# Design review: a nanobody against a Nif11 family protein

The target was a Nif11 family protein from Hormoscilla sp. GUM202, possibly a single domain of it. The site lay on helices, spanning target Val18 to Asp36 and Glu58 to Glu65. The binder was a 121-residue nanobody, numbered sequentially rather than by an antibody scheme.

Target sequence: MTAFMNPEEKKQLISSLVERLQEHPHLLMRFSSVLDIVENIDDTCETASCTESKLIVEFQKMGKEALEDWGKTQEKKKAKACEQSQP

Starting nanobody: QVQLQESGGGLVQPGGSLRLSCAASGRTSSNSLMSWFRQAPGKEREFVATANWKLDLIFYADSVQGRFTVSRDNAKNTVYLQMNSLKPEDTAVYYCAIDQKNSDGDYESYWGQGTQVTVSS

This is the structural model for those sequences.
Amino acid sequence: MTAFMNPEEKKQLISSLVERLQEHPHLLMRFSSVLDIVENIDDTCETASCTESKLIVEFQKMGKEALEDWGKTQEKKKAKACEQSQP
Amino acid sequence: QVQLQESGGGLVQPGGSLRLSCAASGRTSSNSLMSWFRQAPGKEREFVATANWKLDLIFYADSVQGRFTVSRDNAKNTVYLQMNSLKPEDTAVYYCAIDQKNSDGDYESYWGQGTQVTVSS
């Protein structure tokens, strides 16, 4: 249990996460899709088994999207290393 | 499959205003992320603004916050970027992009061809 947490620190964390997600549009959209399932927005599942089946599909796609963005980050790092030798 | 067409670019003096349009045709999702990017000569493409109206999410780059506004005309399937108090450093080709699910449930990005904005005295 942390010894300290206040509303301003909580707001700062949330703001930071939202700002970071603009760099990851597919993950942003995928998180929204997962939350829709959790909250049962469209009343599509009445059982935990149904909900679990939908979430498994979303998590598999989220993993794929996360790896794609990790790959873009690695390519950016490689490009930056090359550019430091340019005039 | 979706196609985006930007318009509204041009030459404007510093302090002026322009409104860019991004008209979408083809299949669009009600849950999509519409974004504006820009690229000046010799620079990397830079984030400008993004919106998802289903999620009530709109974000702006710090460099344009308070000067640029994103809006939508639902009937025309068109997104706008209102650019006020324009500066020479806003000179760039502006691109719109949409991120939405394809038929397999994967997200894909679609890009317009861009419109030139030149801010010059």
């Amino acid at each position: 249990m942390t010894a300290f947490m206040n509303p301003e620190e909580k707001k700062q964390l949330i703001s930071s996460l939202v700002e970071r997600l603009q760099e990851h549009p597919h993950l942003l959209m995928r998180f929204s899709s997962v939350l829709d399932i959790v909250e049962n927005i469209d009343d599509t599942c009445e059982t935990a088994s149904c909900t679990e089946s939908k979430l498994i599909v979303e998590f598999q796609k989220m993993g794929k999207e996360a790896l794609e963005d990790w790959g873009k980050t690695q390519e950016k790092k490689k490009a930056k290393a090359c550019e430091q030798s340019q005039p | 499959q979706v196609q985006l067409q930007e318009s509204g670019g041009g030459l404007v003096q510093p302090g002026g205003s322009l409104r860019l349009s991004c008209a979408a045709s083809g299949r669009t999702s009600s849950n999509s992320l519409m974004s504006w990017f820009r690229q000046a000569p010799g620079k990397e493409r830079e984030f400008v603004a993004t919106a998802n109206w289903k999620l009530d999410l709109i974000f702006y780059a710090d460099s344009v916050q308070g000067r640029f506004t994103v809006s939508r005309d639902n009937a025309k399937n068109t997104v706008y970027l209102q650019m006020n108090s324009l500066k020479p450093e806003d000179t760039a080709v502006y691109y719109c992009a949409i991120d939405q699910k394809n038929s397999d449930g994967d997200y894909e990005s679609y890009w317009g061809q861009g419109t030139q904005v030149t801010v010059s005295s």

All structures and binding effects were computed, not measured. Each candidate was compared with the parent, the best design up to that point.

## p.Asn52Phe

Carrying p.Asn52Phe, the complex was predicted to be more stable. In CDR2, asparagine had only grazed target Met29, whereas phenylalanine lay against Leu28, Met29 and Ser32. Binder Leu57 also reached target Leu28, although binder Ser109 lost its hydrogen bond to His26. The ring probably helped by covering exposed nonpolar surface. This candidate became the parent.

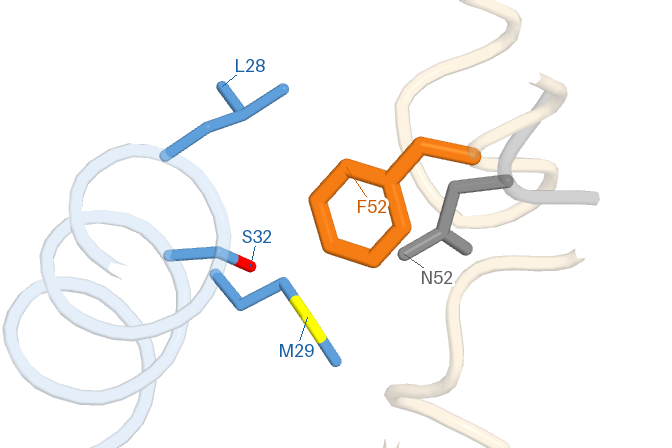
The p.Asn52Phe mutation beside target Leu28, Met29 and Ser32, with the old side chain gray, the new one orange and target residues blue. Each close-up shows one of several predicted models, with close polar atoms joined by dashes; the discussion ignores those that don't recur across predictions.

## p.Asp99Tyr

With p.Asp99Tyr introduced, the predicted verdict was impairment. The CDR3 aspartate had touched target His26 and Met29 and hydrogen-bonded to the histidine. Tyrosine added contact with Pro25 but gave up that bond, and binder Lys101 lost its bond to target Ser33. New bonds from binder Asn31 and Tyr107 apparently did not compensate.

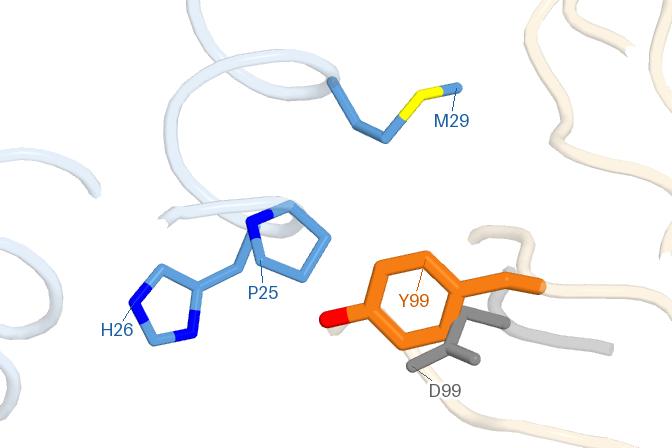
The p.Asp99Tyr mutation with target Pro25, His26 and Met29.

## p.Asp99Asn

Within the binding region, p.Asp99Asn disfavored modelled binding. Asparagine kept the hydrogen bond to target His26 but fitted less closely against it, and binder Lys101 again lost its bond to target Ser33. Both replacements removed a negative charge, suggesting that the carboxylate itself mattered. Asp99 stayed.

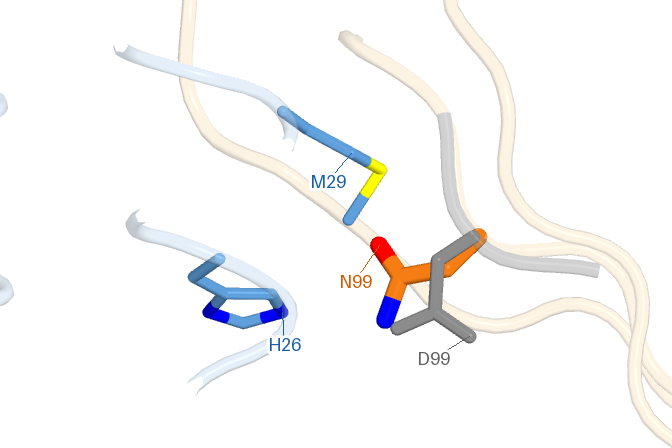
The p.Asp99Asn mutation with target His26 and Met29.

## p.Leu33Met/p.Phe59His

When it came to p.Leu33Met/p.Phe59His, predicted binding stayed about where it was. Methionine in CDR1 covered target Pro25 and Met29 as leucine had. Histidine in CDR2 kept phenylalanine's contact with Gln22 but lost Val18, while binder Asn31 gained a bond to the target's Met29 backbone. Neither mutation was kept.

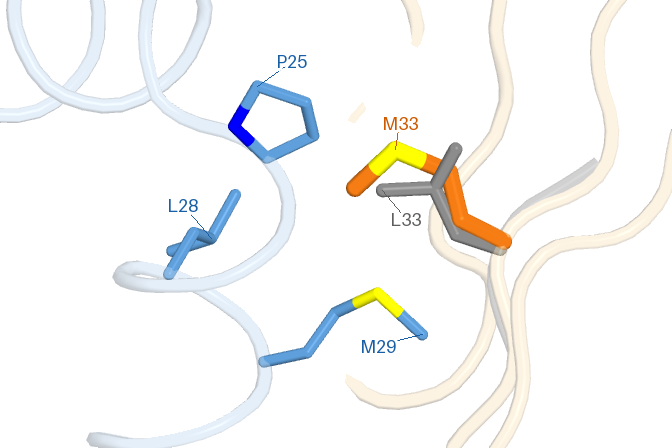
The p.Leu33Met mutation with target Pro25, Leu28 and Met29.

## p.Leu57Thr/p.Tyr107Ser

For this binder, p.Leu57Thr/p.Tyr107Ser was expected to hinder binding. Threonine in CDR2 lost leucine's hold on target Val18 and Leu28. In CDR3, tyrosine had covered His26, Met29 and Arg30 and bonded to the backbone of the latter two; serine only touched His26 and bonded to Glu65. Binder Lys101 also lost its salt bridge to target Glu58. Either smaller side chain could have been responsible.

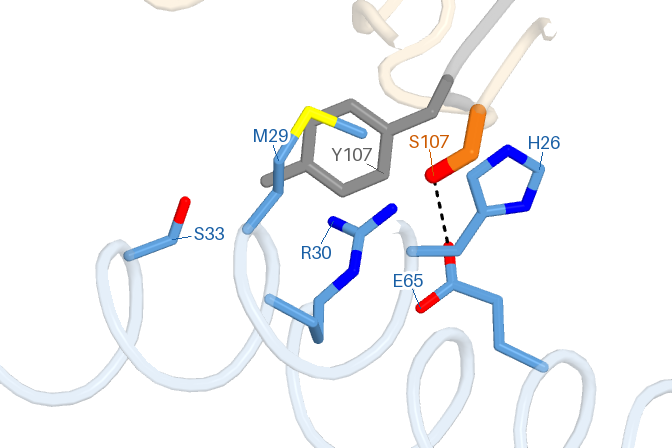
The p.Tyr107Ser mutation with target His26, Met29, Arg30, Ser33 and Glu65.

## p.Phe52Asn/p.Leu57Ile

Carrying p.Phe52Asn/p.Leu57Ile, the modelled complex appeared less stable. The restored asparagine again merely brushed target Met29, and isoleucine kept Leu28 but lost Val18. The result agreed with the earlier benefit of Phe52, leaving isoleucine's own effect unresolved.

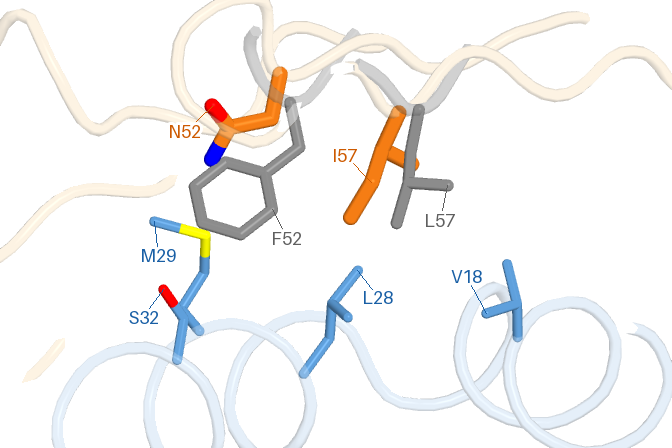
The p.Phe52Asn/p.Leu57Ile mutations with target Val18, Leu28, Met29 and Ser32.

## p.Gly105Asn/p.Tyr107Pro

Introducing p.Gly105Asn/p.Tyr107Pro in CDR3 impaired predicted binding. Asparagine kept glycine's backbone bond to target Arg30 and added side-chain bonds to Arg30 and Glu58. Proline touched His26 and Glu65 but abandoned Met29 and Arg30. Binder Asp99 came away from target His26, and binder Asp106 approached the like-charged Glu65. The lost ring or an altered loop shape may have outweighed the new bonds.

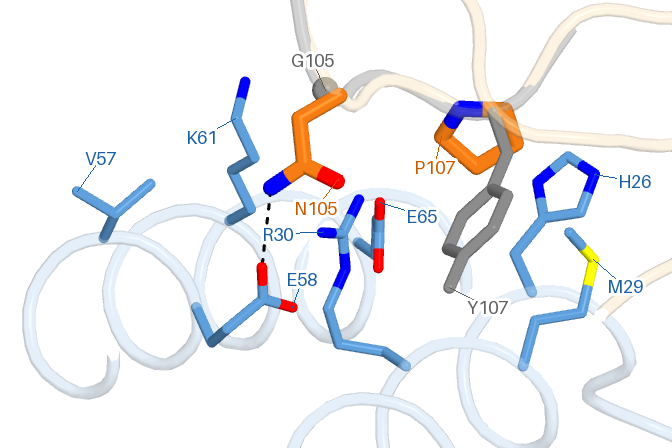
The p.Gly105Asn/p.Tyr107Pro mutations with target His26, Met29, Arg30, Glu58, Lys61 and Glu65.

## p.Thr28Ile/p.Met34Ala

Within CDR1, p.Thr28Ile/p.Met34Ala had a roughly neutral influence on computed binding. Neither position engaged the target consistently before or after, which probably explained the indifference. The parent was retained.

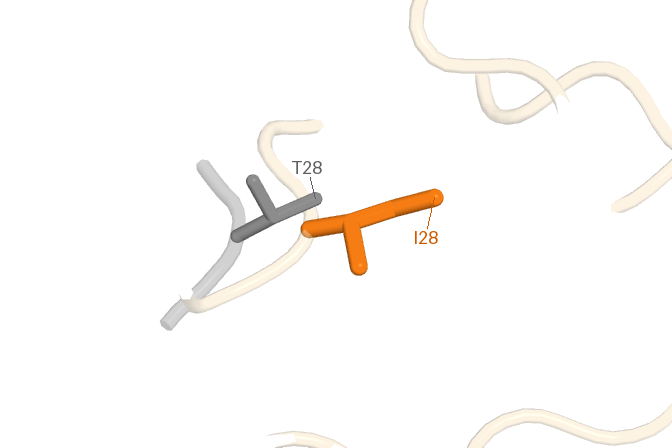
The p.Thr28Ile mutation, with no target residue near enough to draw.

## p.Ser32Arg/p.Leu57Glu

With p.Ser32Arg/p.Leu57Glu, predicted binding got worse. Arginine in CDR1 only skimmed target Met29, as serine had. Glutamate lost leucine's contacts with Val18 and Leu28, and binder Phe59 came off target Gln22. A carboxylate plausibly suited this nonpolar patch poorly, although it was not tested alone.

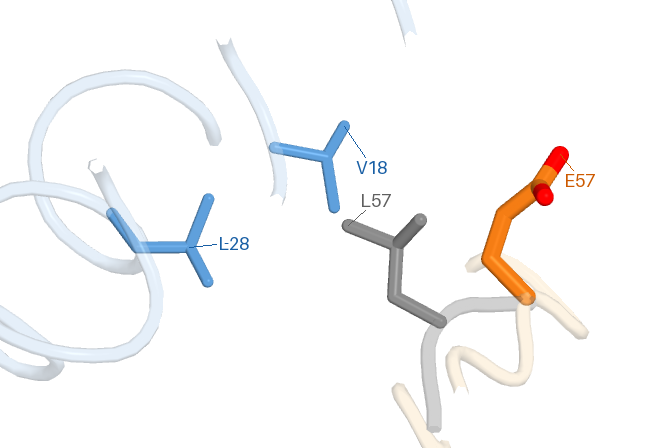
The p.Leu57Glu mutation with target Val18 and Leu28.

## p.Leu57Ile/p.Tyr107Phe

For this binder, p.Leu57Ile/p.Tyr107Phe was predicted to help binding. Isoleucine this time kept target Val18 and released Leu28. Phenylalanine gave up tyrosine's hydrogen bonds to the target backbone but still covered His26, Met29 and Arg30, and also reached Glu65. Binder Asn31 gained a bond to the target's Met29 backbone. The hydroxyl thus seemed dispensable, though neither mutation could be credited separately. Both passed into the new parent.

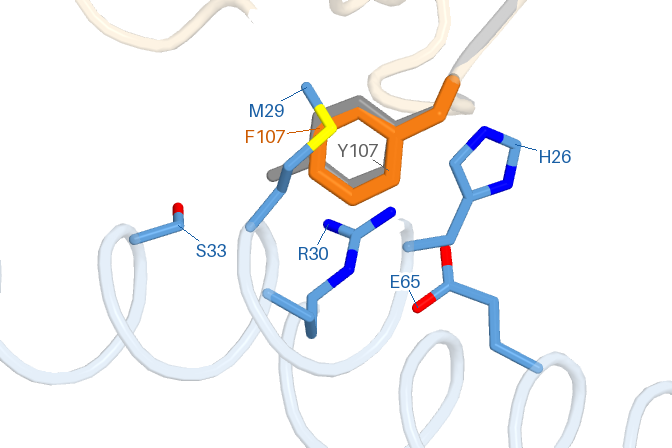
The p.Tyr107Phe mutation with target His26, Met29, Arg30, Ser33 and Glu65.

## p.Phe107His

Carrying p.Phe107His, the complex was predicted to be far less stable. Histidine still touched target His26, Met29 and Glu65, even hydrogen-bonding to the glutamate, but lost Arg30. Serine and proline had lost that contact too. A six-membered aromatic ring probably suited the arginine's long chain and flat, charged head better than a smaller, polar ring did.

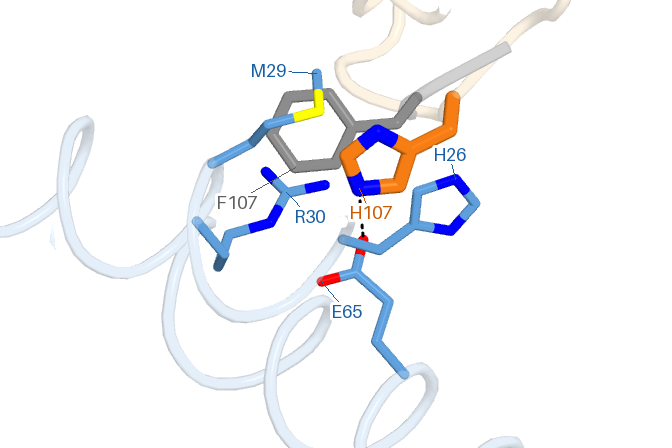
The p.Phe107His mutation with target His26, Met29, Arg30 and Glu65.

## p.Phe52Ile/p.Ser109Asp

Once p.Phe52Ile/p.Ser109Asp was introduced, the computed verdict was impairment. Isoleucine held target Leu28 but not Met29 or Ser32. In CDR3, aspartate lost serine's faint contact with His26. The reduced coverage at position 52 was the likelier cause, hinting that hydrophobicity alone could not replace the broad ring.

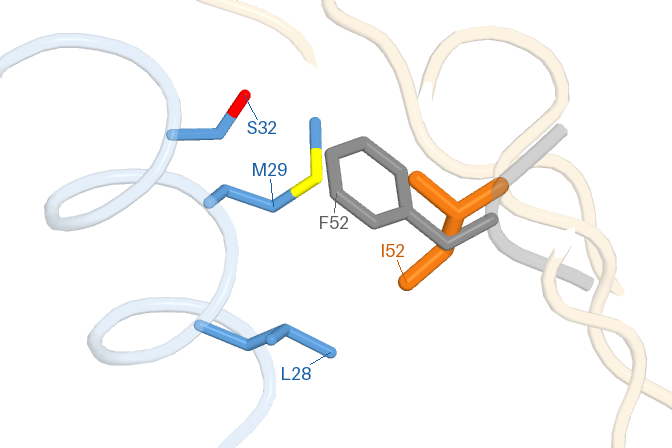
The p.Phe52Ile mutation with target Leu28, Met29 and Ser32.

## p.Lys101Ile

Within CDR3, p.Lys101Ile disfavored predicted binding. Lysine had formed a salt bridge with target Glu58 and a hydrogen bond with Ser33, despite lying near the positive Arg30. Isoleucine offered only contact with Met29, and binder Phe107 lost target Arg30. Lysine's polar links were apparently worth the nearby repulsion.

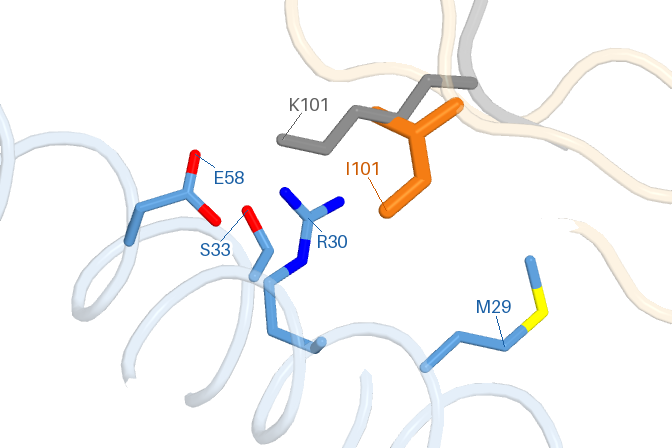
The p.Lys101Ile mutation with target Met29, Arg30, Ser33 and Glu58.

## p.Leu55Trp/p.Ser109Asp

When it came to p.Leu55Trp/p.Ser109Asp, modelled binding got better. The CDR2 leucine had hardly reached target Leu28 and Ser32; tryptophan settled against both and extended to Phe31 and Leu35. Binder Asn31 gained contact with target Met29 and a bond to Ser32, while binder Phe52 slipped off Met29. Asp109 again made no lasting contact, so the large indole covering nonpolar helix surface was the probable, though not isolated, cause. Both mutations were carried forward.

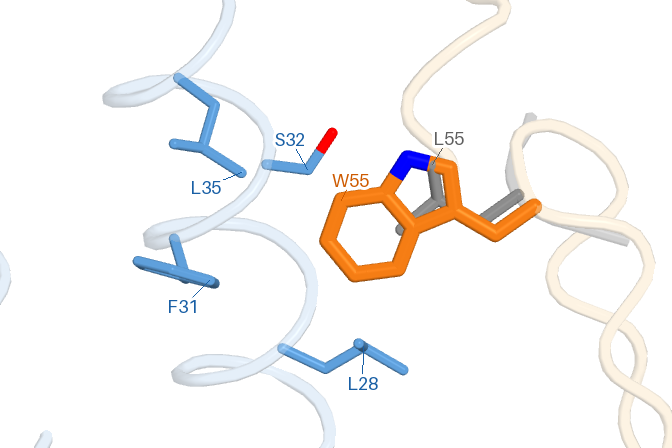
The p.Leu55Trp mutation with target Leu28, Phe31, Ser32 and Leu35.

## p.Lys54Gln/p.Ile57Arg

For this binder, p.Lys54Gln/p.Ile57Arg hindered predicted binding. Glutamine in CDR2 kept lysine's hydrogen bond to target Ser32 but reduced the Asp36 salt bridge to a hydrogen bond. Arginine touched Val18 as isoleucine had, and binder Trp55 lost target Leu35. The missing charge pair or the new charge beside nonpolar surface could each have contributed.

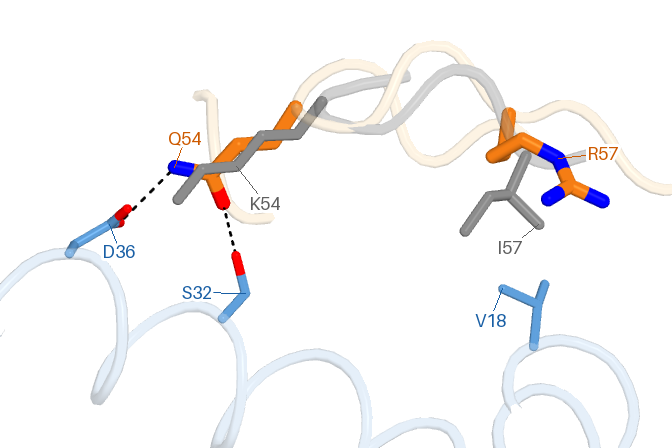
The p.Lys54Gln/p.Ile57Arg mutations with target Val18, Ser32 and Asp36.

## p.Ser32Asp/p.Asp106Asn

Carrying p.Ser32Asp/p.Asp106Asn, the modelled complex looked less stable. Position 32 lost its marginal contact with target Met29, and binder Asn31 no longer rested against that side chain. In CDR3, asparagine replaced the salt bridge to target Lys61 with a hydrogen bond, a plausible but unseparated cost.

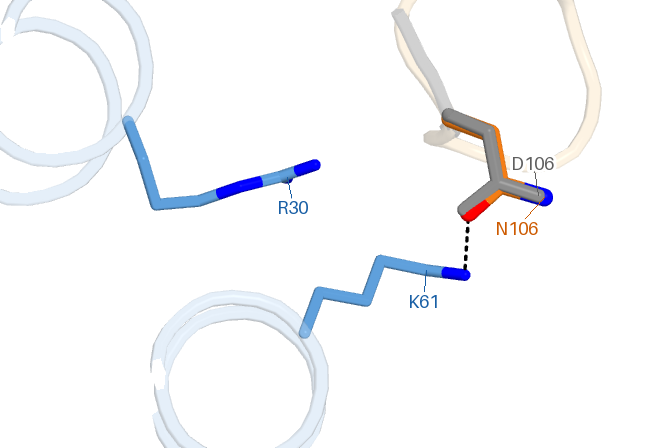
The p.Asp106Asn mutation with target Arg30 and Lys61.

## p.Met34Val/p.Asp56Gly

With p.Met34Val/p.Asp56Gly introduced, the predicted verdict was essentially no change. These CDR1 and CDR2 positions had no persistent target contact in either form, and the parent stood.

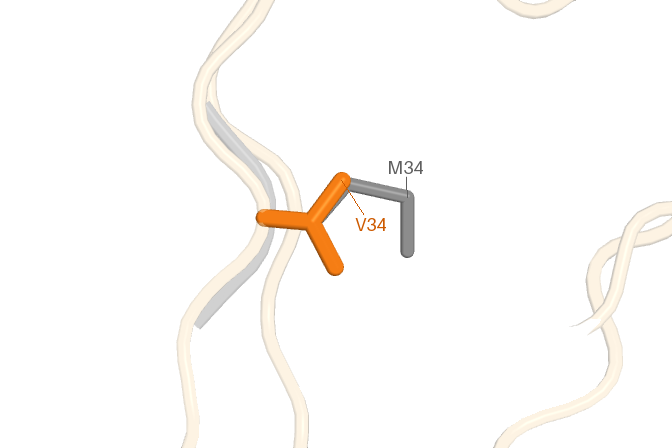
The p.Met34Val mutation, with no target residue within drawing range.

## The resulting design

The best design carried p.Asn52Phe/p.Leu55Trp/p.Leu57Ile/p.Tyr107Phe/p.Ser109Asp. It was predicted to bind far better than the starting nanobody, with moderate confidence in the modelled interface.

Final sequence: QVQLQESGGGLVQPGGSLRLSCAASGRTSSNSLMSWFRQAPGKEREFVATAFWKWDIIFYADSVQGRFTVSRDNAKNTVYLQMNSLKPEDTAVYYCAIDQKNSDGDFEDYWGQGTQVTVSS

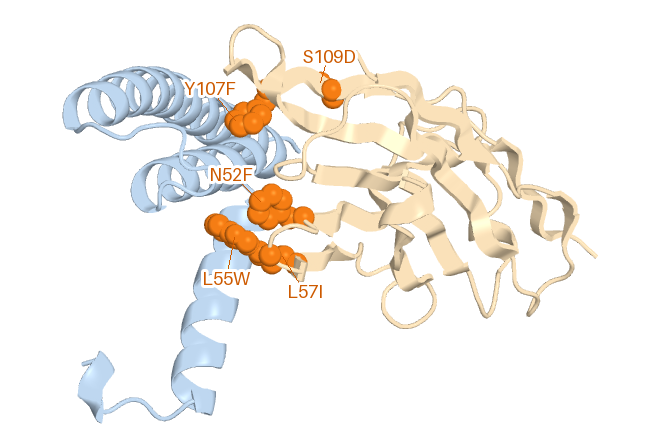
The final complex, target pale blue and binder pale orange, with side chains that differ from the start as orange spheres.

## What this target wants from a binder

The predictions favored large aromatic side chains against the target's helical surface: binder Phe52 over Leu28 and Ser32, Trp55 reaching Phe31 and Leu35, and Phe107 across His26, Met29 and Arg30. Leucine or isoleucine at binder position 57 suited target Val18, with Phe59 alongside and Leu33 over Pro25 and Met29.

Around these, the models favored keeping charged partners: binder Asp99 for target His26 and Lys101 for Glu58, each tested alone, and less certainly Lys54 for Asp36 and Asp106 for Lys61.

The predictions argued against neutralizing those charges, shrinking the rings at binder positions 52 and 107, or placing polar side chains at 57, though that last change was only tried in pairs. New hydrogen bonds did not make up for lost aromatic coverage, and the mutations tried at binder positions 28, 34 and 56 offered no predicted gain.